Nanobody changes against an antibiotic biosynthesis monooxygenase

The binder covers a patch of the target made up of a helical stretch, the strands beside it and a connecting loop. The target is an antibiotic biosynthesis monooxygenase from Gammaproteobacteria, and the binder is a nanobody. All structures and outcomes here are computed predictions, plausible but untested by experiment.

Target sequence: MYVVANRVPVAAEWHDAFEERFRARAGQVDLQPGFVRMEILRPDSEDGVYIVLTHWQDKAAFENWVGSDDFKIAHQNPLPKEAFTGPGKLERHTAIIVSEKS

Starting binder: ELQLVESGGGLVQAGGSLTVSCAASGFTLSKYFVGWSRQAPGKERELVAMIFNPMFIDYADTVEGRFTISRDNAKNTLYLQMNSLKPEDTAMYYCVADPLGRSGGRPNFFDYWGQGTQVTVSG

The two are predicted to dock like this:
């Protein structure tokens, strides 16, 4: 499983608007070939960052999403620059050990 | 005519900093993946940074934490701030763009390249 964490520093007054964009959006990334799941992680600390966490069957599935017209449509209208306190940071991992509640 | 023009390269000592810039004409940088690719003599080209928007930015492992990509949409200009420079960062630095959407956001498949600006790190 290929795991992508996009770390997004959102200004405090924009937290609700940022979360609402994901609650209102259905069916774009969720329908991509090889998509497994998405989680939007809210920081516990006052100065923490959001993480948009996505899980993919493999690296190619993520890369096909990034290269798709659906990706461009999903990212054409970002929140204003004032909503962010800095740039995003993308981290990529392969899940090599998975343990789940039986 | 679509053009990418790099500037700001030069000689810098190891541990130093340098900012390179890329002025674009003939298309709007903010609508497409744009980035910086580098090539040292005798080496394969390496995509060091790319940006689709400020919230979707990716860096090569070799530059993570040291380089920062940004753009000024009003000037249609892309920047690469390079800190903690090492001799292995010595390369020709190219501004790259995917205005036709054919790269799919994949590294090394960008359609347009500038002529490059040389960065040389001594020490």
């Amino acid at each position: 499983m290929y795991v992508v964490a996009n770390r997004v520093p959102v200004a405090a007054e924009w937290h609700d608007a940022f979360e609402e964009r994901f609650r209102a959006r259905a069916g774009q990334v969720d329908l991509q070939p090889g998509f497994v799941r998405m989680e939007i992680l809210r920081p516990d600390s006052e100065d923490g960052v959001y993480i948009v966490l996505t899980h993919w069957q493999d690296k190619a599935a993520f890369e096909n999403w990034v290269g798709s017209d659906d990706f461009k449509i999903a990212h054409q209208n970002p929140l204003p620059k004032e909503a962010f306190t800095g740039p995003g940071k993308l981290e990529r991992h392969t899940a090599i050990i998975v343990s789940e509640k039986s | 005519e679509l053009q990418l023009v790099e500037s700001g390269g030069g000689l810098v000592q190891a541990g130093g900093s340098l900012t390179v810039s890329c002025a674009a004409s003939g298309f709007t940088l903010s609508k497409y993946f744009v980035g910086w690719s580098r090539q040292a003599p005798g080496k394969e080209r390496e995509l060091v940074a790319m940006i689709f928007n400020p919230m979707f930015i990716d860096y090569a492992d070799t530059v993570e934490g040291r380089f920062t990509i940004s753009r000024d949409n009003a000037k249609n200009t892309l920047y690469l701030q390079m800190n903690s420079l090492k001799p292995e960062d010595t390369a020709m630095y190219y501004c790259v763009a995917d205005p036709l959407g054919r790269s799919g956001g994949r590294p090394n498949f960008f359609d347009y390249w500038g002529q490059g600006t040389q960065v040389t790190v001594s020490g």

Numbering is sequential along each chain and follows no antibody scheme. Target residues are always identified as such, and all others belong to the binder. At the start, most contacts come from CDR2, between Phe52 and Asp58. Each trial is made from, and compared with, the best design so far, called the parent.

Trial 1 makes D98Q in CDR3, and binding is expected to decrease relative to the parent. Asp98 has no steady contact with the target, and the variant cannot be placed reliably, so the contacts do not explain the loss.

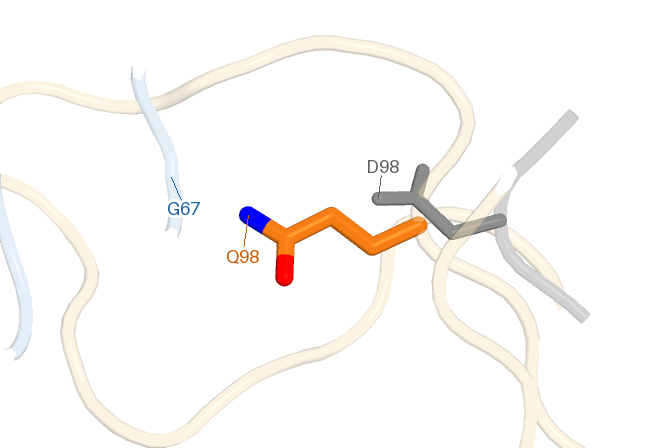
D98Q near target Gly67, with the old side chain in gray, the new one in orange and the target in blue. Each close-up shows one of several predicted models, with close polar atoms joined by dashes; only those that persist from model to model count as bonds in the text.

Trial 2 combines F52Y in CDR2 with L100M and P107Y in CDR3. For this variant, predicted affinity improves, and it becomes the parent. Phe52 lies against target Phe71, Lys72 and His75, whereas Tyr52 meets target Val66 and Phe71. Neither Leu100 nor Pro107 has a steady contact, but Met100 reaches target Gln76, and Tyr107 rests on target Glu63 and Val66 while hydrogen bonding to target Arg92. Nearby, Phe33 shifts onto target Lys72. Bringing more of CDR3 into the interface probably helps, though no single change can be credited.

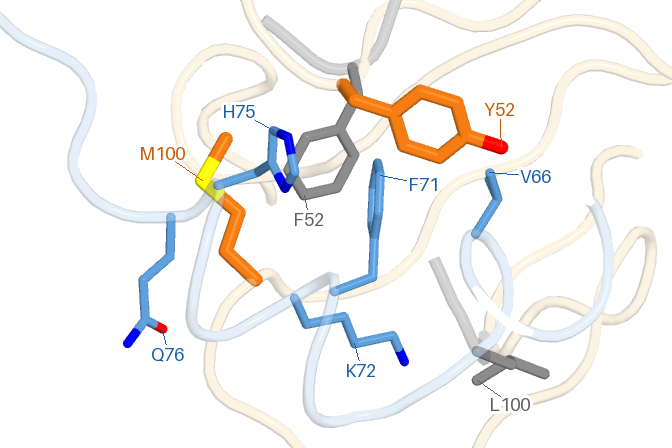
F52Y and L100M beside target Val66, Phe71, Lys72, His75 and Gln76.

Trial 3 brings D98W, G101N and Y107W: modelled binding goes down sharply. In the parent, Asp98 now forms a salt bridge with target Lys72, and Gly101 grazes target Gln76. The variant has no dependable pose. Tryptophan offers neither the charge of Asp98 nor the hydroxyl of Tyr107, which may account for the drop.

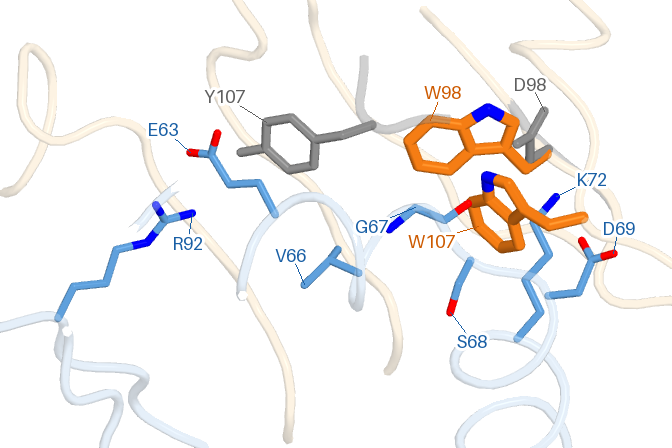
Y107W and D98W laid onto the parent's pose, with target Glu63, Val66, Asp69, Lys72 and Arg92.

Trial 4 is R106Y, which on this prediction would make binding much weaker. Arg106, in CDR3, only brushes target Gly67, and the variant's placement is uncertain. So light a contact does not explain so large a loss.

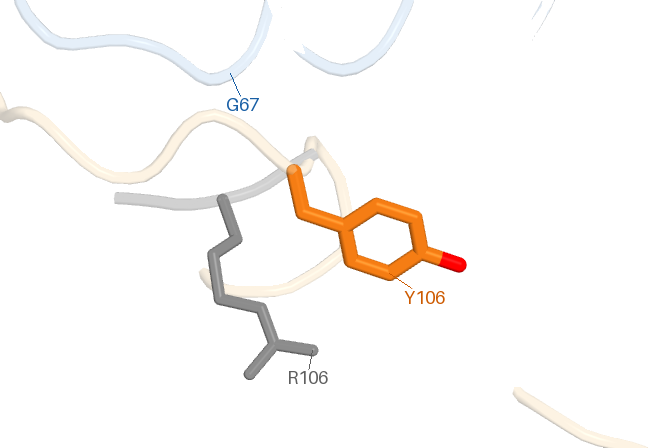
R106Y laid onto the parent's pose, near target Gly67.

In trial 5, F33G, I57L and Y107D are predicted to leave a far poorer binder than the parent, with no reliable pose. Glycine removes the CDR1 ring that lies against target Lys72, and aspartate would replace the ring beside target Glu63 with a like charge. Either could hurt, and neither can be separated from the change at Ile57, which just reaches target Leu90.

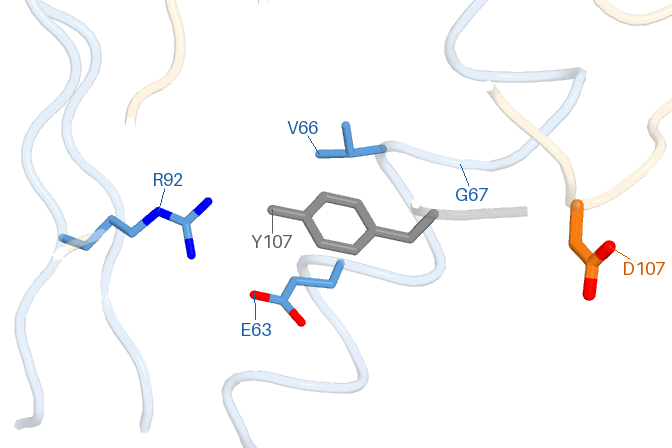
Y107D laid onto the parent's pose, with target Glu63, Val66, Gly67 and Arg92.

Trial 6 makes M55A in CDR2, and binding is expected to increase relative to the parent. Ala55 keeps the backbone hydrogen bond to target Asn6 and the contacts with target Val8 and Phe84. It gives up methionine's contacts with target Pro87 and Gly88, while Ile57 settles against that proline. A small side chain seems to let CDR2 fit this loop more comfortably. The change is carried forward.

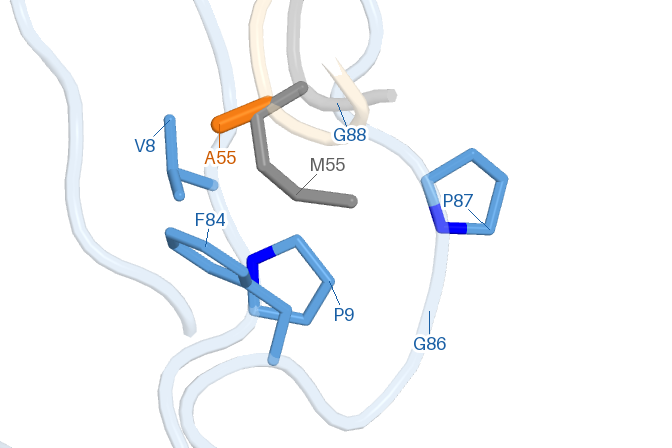
M55A among target Val8, Phe84, Pro87 and Gly88.

Trial 7 combines I57T, Y59W and Y107L, and predicted affinity declines steeply. The variant cannot be positioned with confidence. Threonine would put a polar group against target Pro87, and leucine cannot supply the side-chain hydrogen bond to target Arg92. Tyr59 only skims that arginine, and the effect of a larger ring there is unclear.

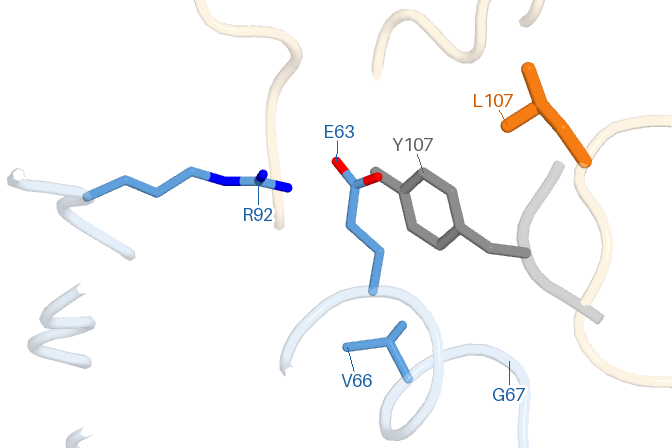
Y107L laid onto the parent's pose, with target Glu63, Val66, Gly67 and Arg92.

Trial 8 brings G101S, G104Y and Y107H: modelled binding goes down. The backbones of Gly101 and Gly104 hydrogen bond to target Gln76 and Asp69 respectively, but their replacements hardly reach those partners. His107 holds none of tyrosine's contacts, and Asn53 loses its hydrogen bond to the backbone of target His75. New contacts from Arg102 and Ser103 to target Lys72 apparently do not compensate.

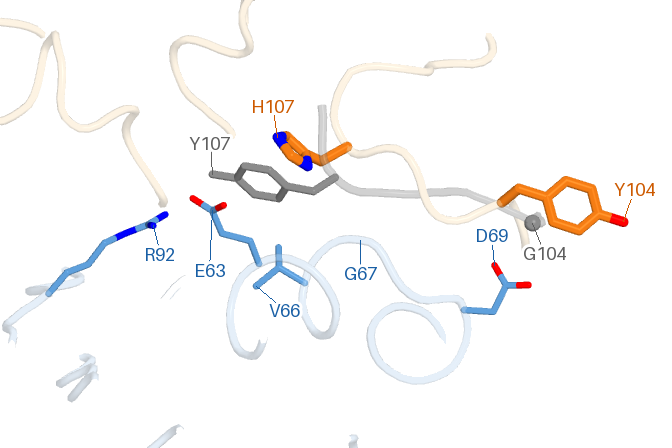
Y107H and G104Y beside target Glu63, Val66, Asp69 and Arg92.

Trial 9 is M100L, S103P and R106P, which on this prediction would make binding much weaker. In the parent, Met100 lies against target Gln76, and Ser103 hydrogen bonds to target Asp69 through its backbone and to target Lys72 through its side chain. No trustworthy pose emerges for the variant. Two new prolines may keep CDR3 from taking the shape these contacts need.

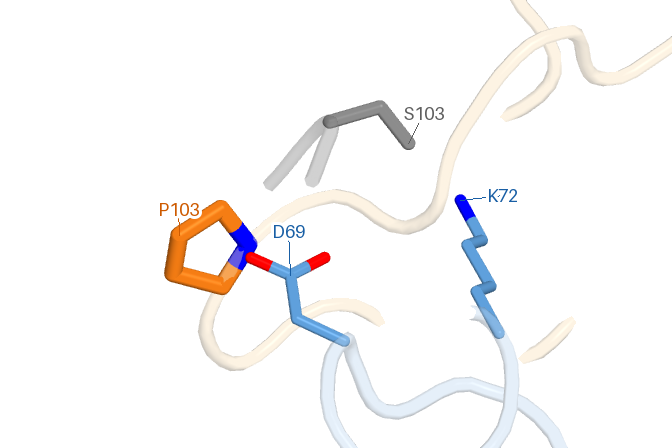
S103P laid onto the parent's pose, near target Asp69 and Lys72.

In trial 10, N53T and D98Q are predicted to give a better binder, and both are kept. Thr53 trades the hydrogen bond to target His75 for packing against it, and stays on target Pro78. Gln98 lies against target Lys72 in place of the salt bridge. The backbones of Gly101 and Gly104 gain hydrogen bonds to that lysine, and Arg102 gains a salt bridge with target Asp69. Since D98Q alone loses in trial 1, either Thr53 supplies the gain or glutamine suits only the altered parent.

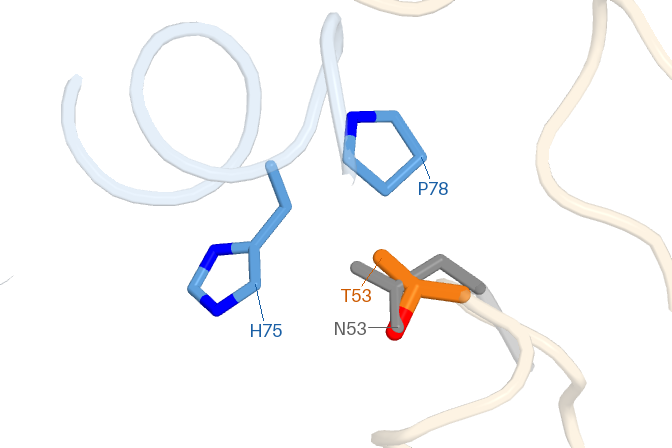
N53T beside target His75 and Pro78.

Trial 11 makes A55S, M100L and G105R, and binding is expected to fall far below the parent's. Ser55 and Leu100 keep their predecessors' contacts. Arg105 gains a backbone hydrogen bond to target Lys72, but Gly101 and Gly104 lose theirs. This suggests that a side chain at 105 disturbs the loop, although the other changes may contribute.

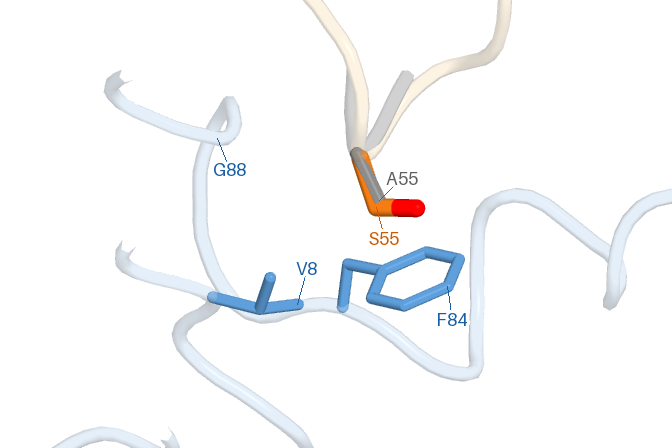
A55S among target Val8, Phe84 and Gly88.

Trial 12 is P99L in CDR3. Predicted affinity improves, and the variant becomes the parent. Proline and leucine alike only graze target Lys72, and Arg102 loses its salt bridge with target Asp69, so the contacts do not explain the gain. Removing proline's backbone constraint may ease the loop.

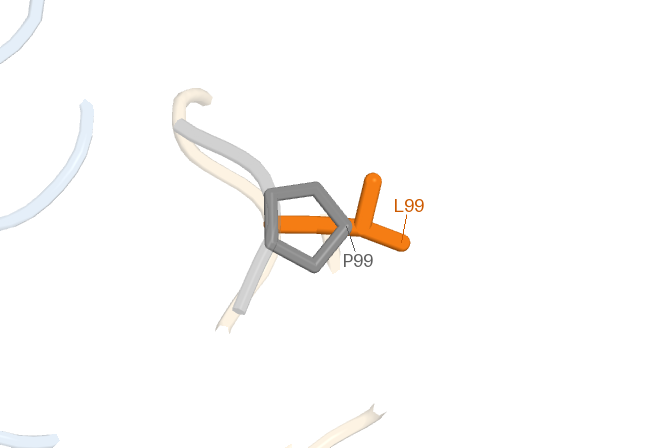
P99L, with no target residue close enough to draw.

Trial 13 brings S103P alone: modelled binding goes down. Proline has neither a backbone NH nor a hydroxyl, and serine's hydrogen bonds to target Asp69 and Lys72 disappear. Arg102 also leaves target Asp69 and Ile73, though its backbone gains a bond to target Lys72. Serine probably helps fasten the loop to this charged part of the helix.

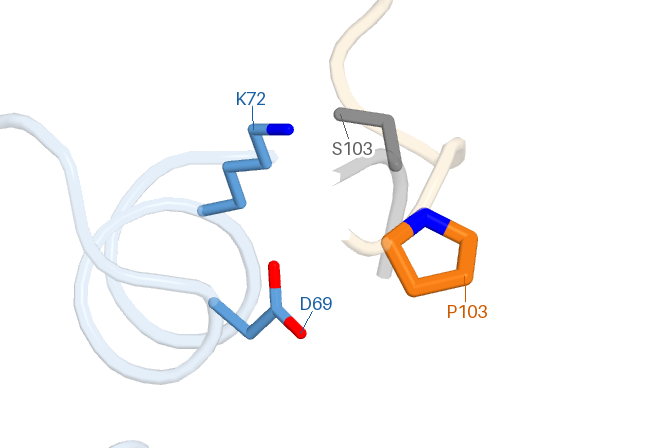
S103P beside target Asp69 and Lys72.

Trial 14 pairs S103P with G105K, which on this prediction would make binding much weaker. Serine's bonds and the Arg102 packing vanish again, and Gly104 also loses its bond to target Lys72. Lys105 merely brushes target Gly67. The drop is larger than with S103P alone, which points to an added cost from replacing Gly105.

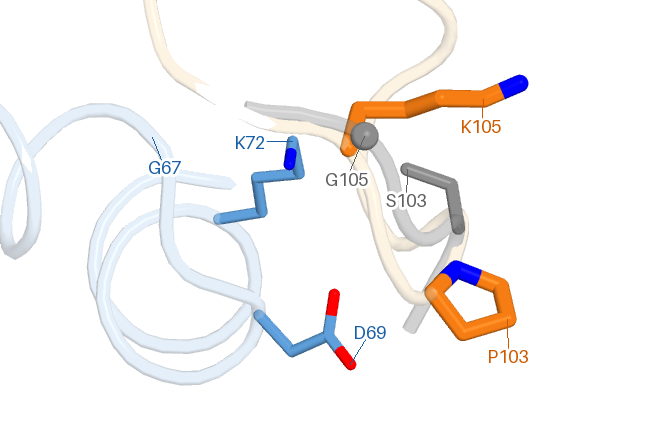
S103P and G105K beside target Gly67, Asp69 and Lys72.

In trial 15, P54V and S103Y are predicted to leave a poorer binder than the parent. Val54 keeps the backbone bond to target Gly88 and the contact with target Phe84, but misses target Pro78. Tyr103 makes neither of serine's hydrogen bonds. Ile57 and Asp58 also come away from target Pro87 and Leu90, so both loops may share in the loss.

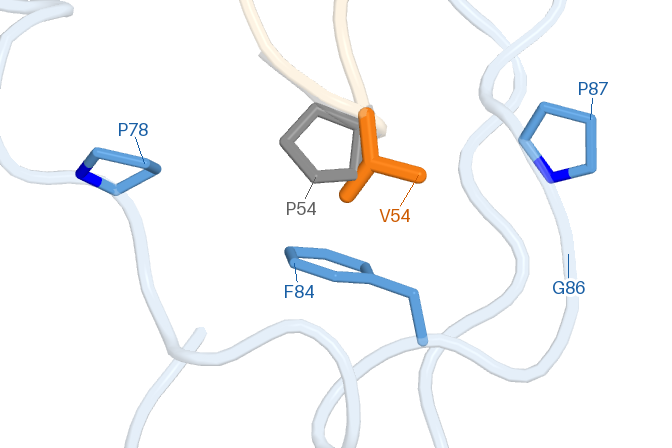
P54V among target Pro78, Phe84, Gly86 and Pro87.

Trial 16 makes P54I, G104A and F109E, and binding is expected to decrease. Ile54 exchanges target Pro78 for target Gly86 and Pro87, and Ile57 and Asp58 lose the same packing as in trial 15, suggesting that a branched residue at 54 shifts CDR2. Ala104 loses glycine's backbone bonds to target Asp69 and Lys72. Position 109 has no steady contact before or after.

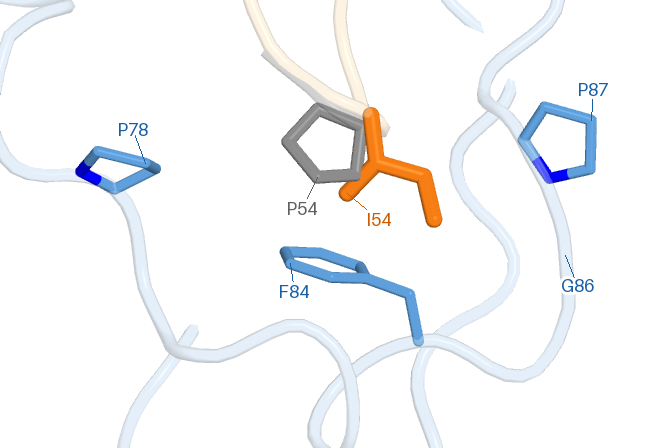
P54I among target Pro78, Phe84, Gly86 and Pro87.

Trial 17 combines G104A and G105K, and predicted affinity declines steeply. Ala104 keeps the backbone bond to target Asp69, but both it and Ser103 lose their bonds to target Lys72. Lys105, like glycine, makes only glancing contact. The turn probably depends on backbone angles that glycine adopts most easily.

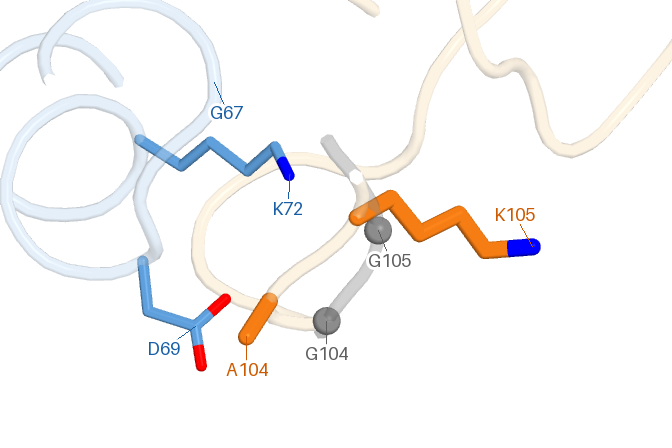
G104A and G105K beside target Gly67, Asp69 and Lys72.

The best design overall comes from trial 12 and carries F52Y, N53T, M55A, D98Q, P99L, L100M and P107Y. It is predicted to bind far better than the start, and its interface is modelled with confidence.

Final binder: ELQLVESGGGLVQAGGSLTVSCAASGFTLSKYFVGWSRQAPGKERELVAMIYTPAFIDYADTVEGRFTISRDNAKNTLYLQMNSLKPEDTAMYYCVAQLMGRSGGRYNFFDYWGQGTQVTVSG

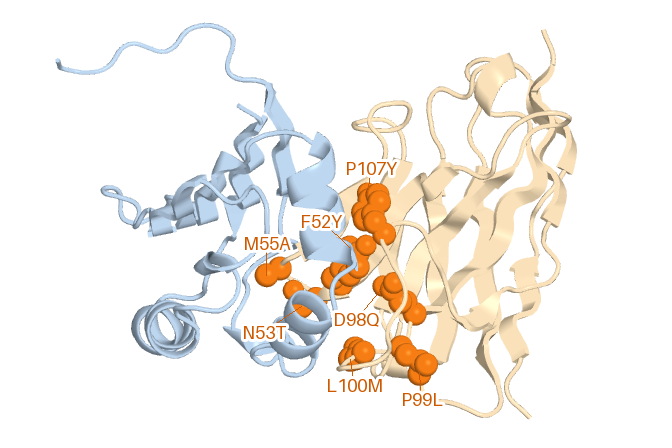
The final complex, with the target in pale blue, the binder in pale orange and side chains that differ from the start as orange spheres.

The predictions favor a binder that engages this target with both CDR2 and CDR3. In CDR2, aromatic Tyr52 and Phe56 cover the hydrophobic patch of target Phe62, Val66, Phe71 and Leu90, while Asp58 pairs with target Arg92. Compact residues suit the target's loop: Thr53 and Pro54 against target Pro78, and alanine over methionine at 55, beside target Val8 and Phe84. Phe33 of CDR1 adds a ring against target Lys72 and His75.

In CDR3, they favor Ser103 and Gly104 for hydrogen bonding to target Asp69 and Lys72, glycine at 105, and a tyrosine at 107 that can both pack against the helix and bond to target Arg92, although position 107 is never varied alone. Leu99 and Arg106 are preferred for reasons the contacts do not show. The predictions weigh against proline at 103, and every combination that adds bulk at 103 to 105, puts a branched residue at 54 or replaces Tyr107 is computed to bind less well.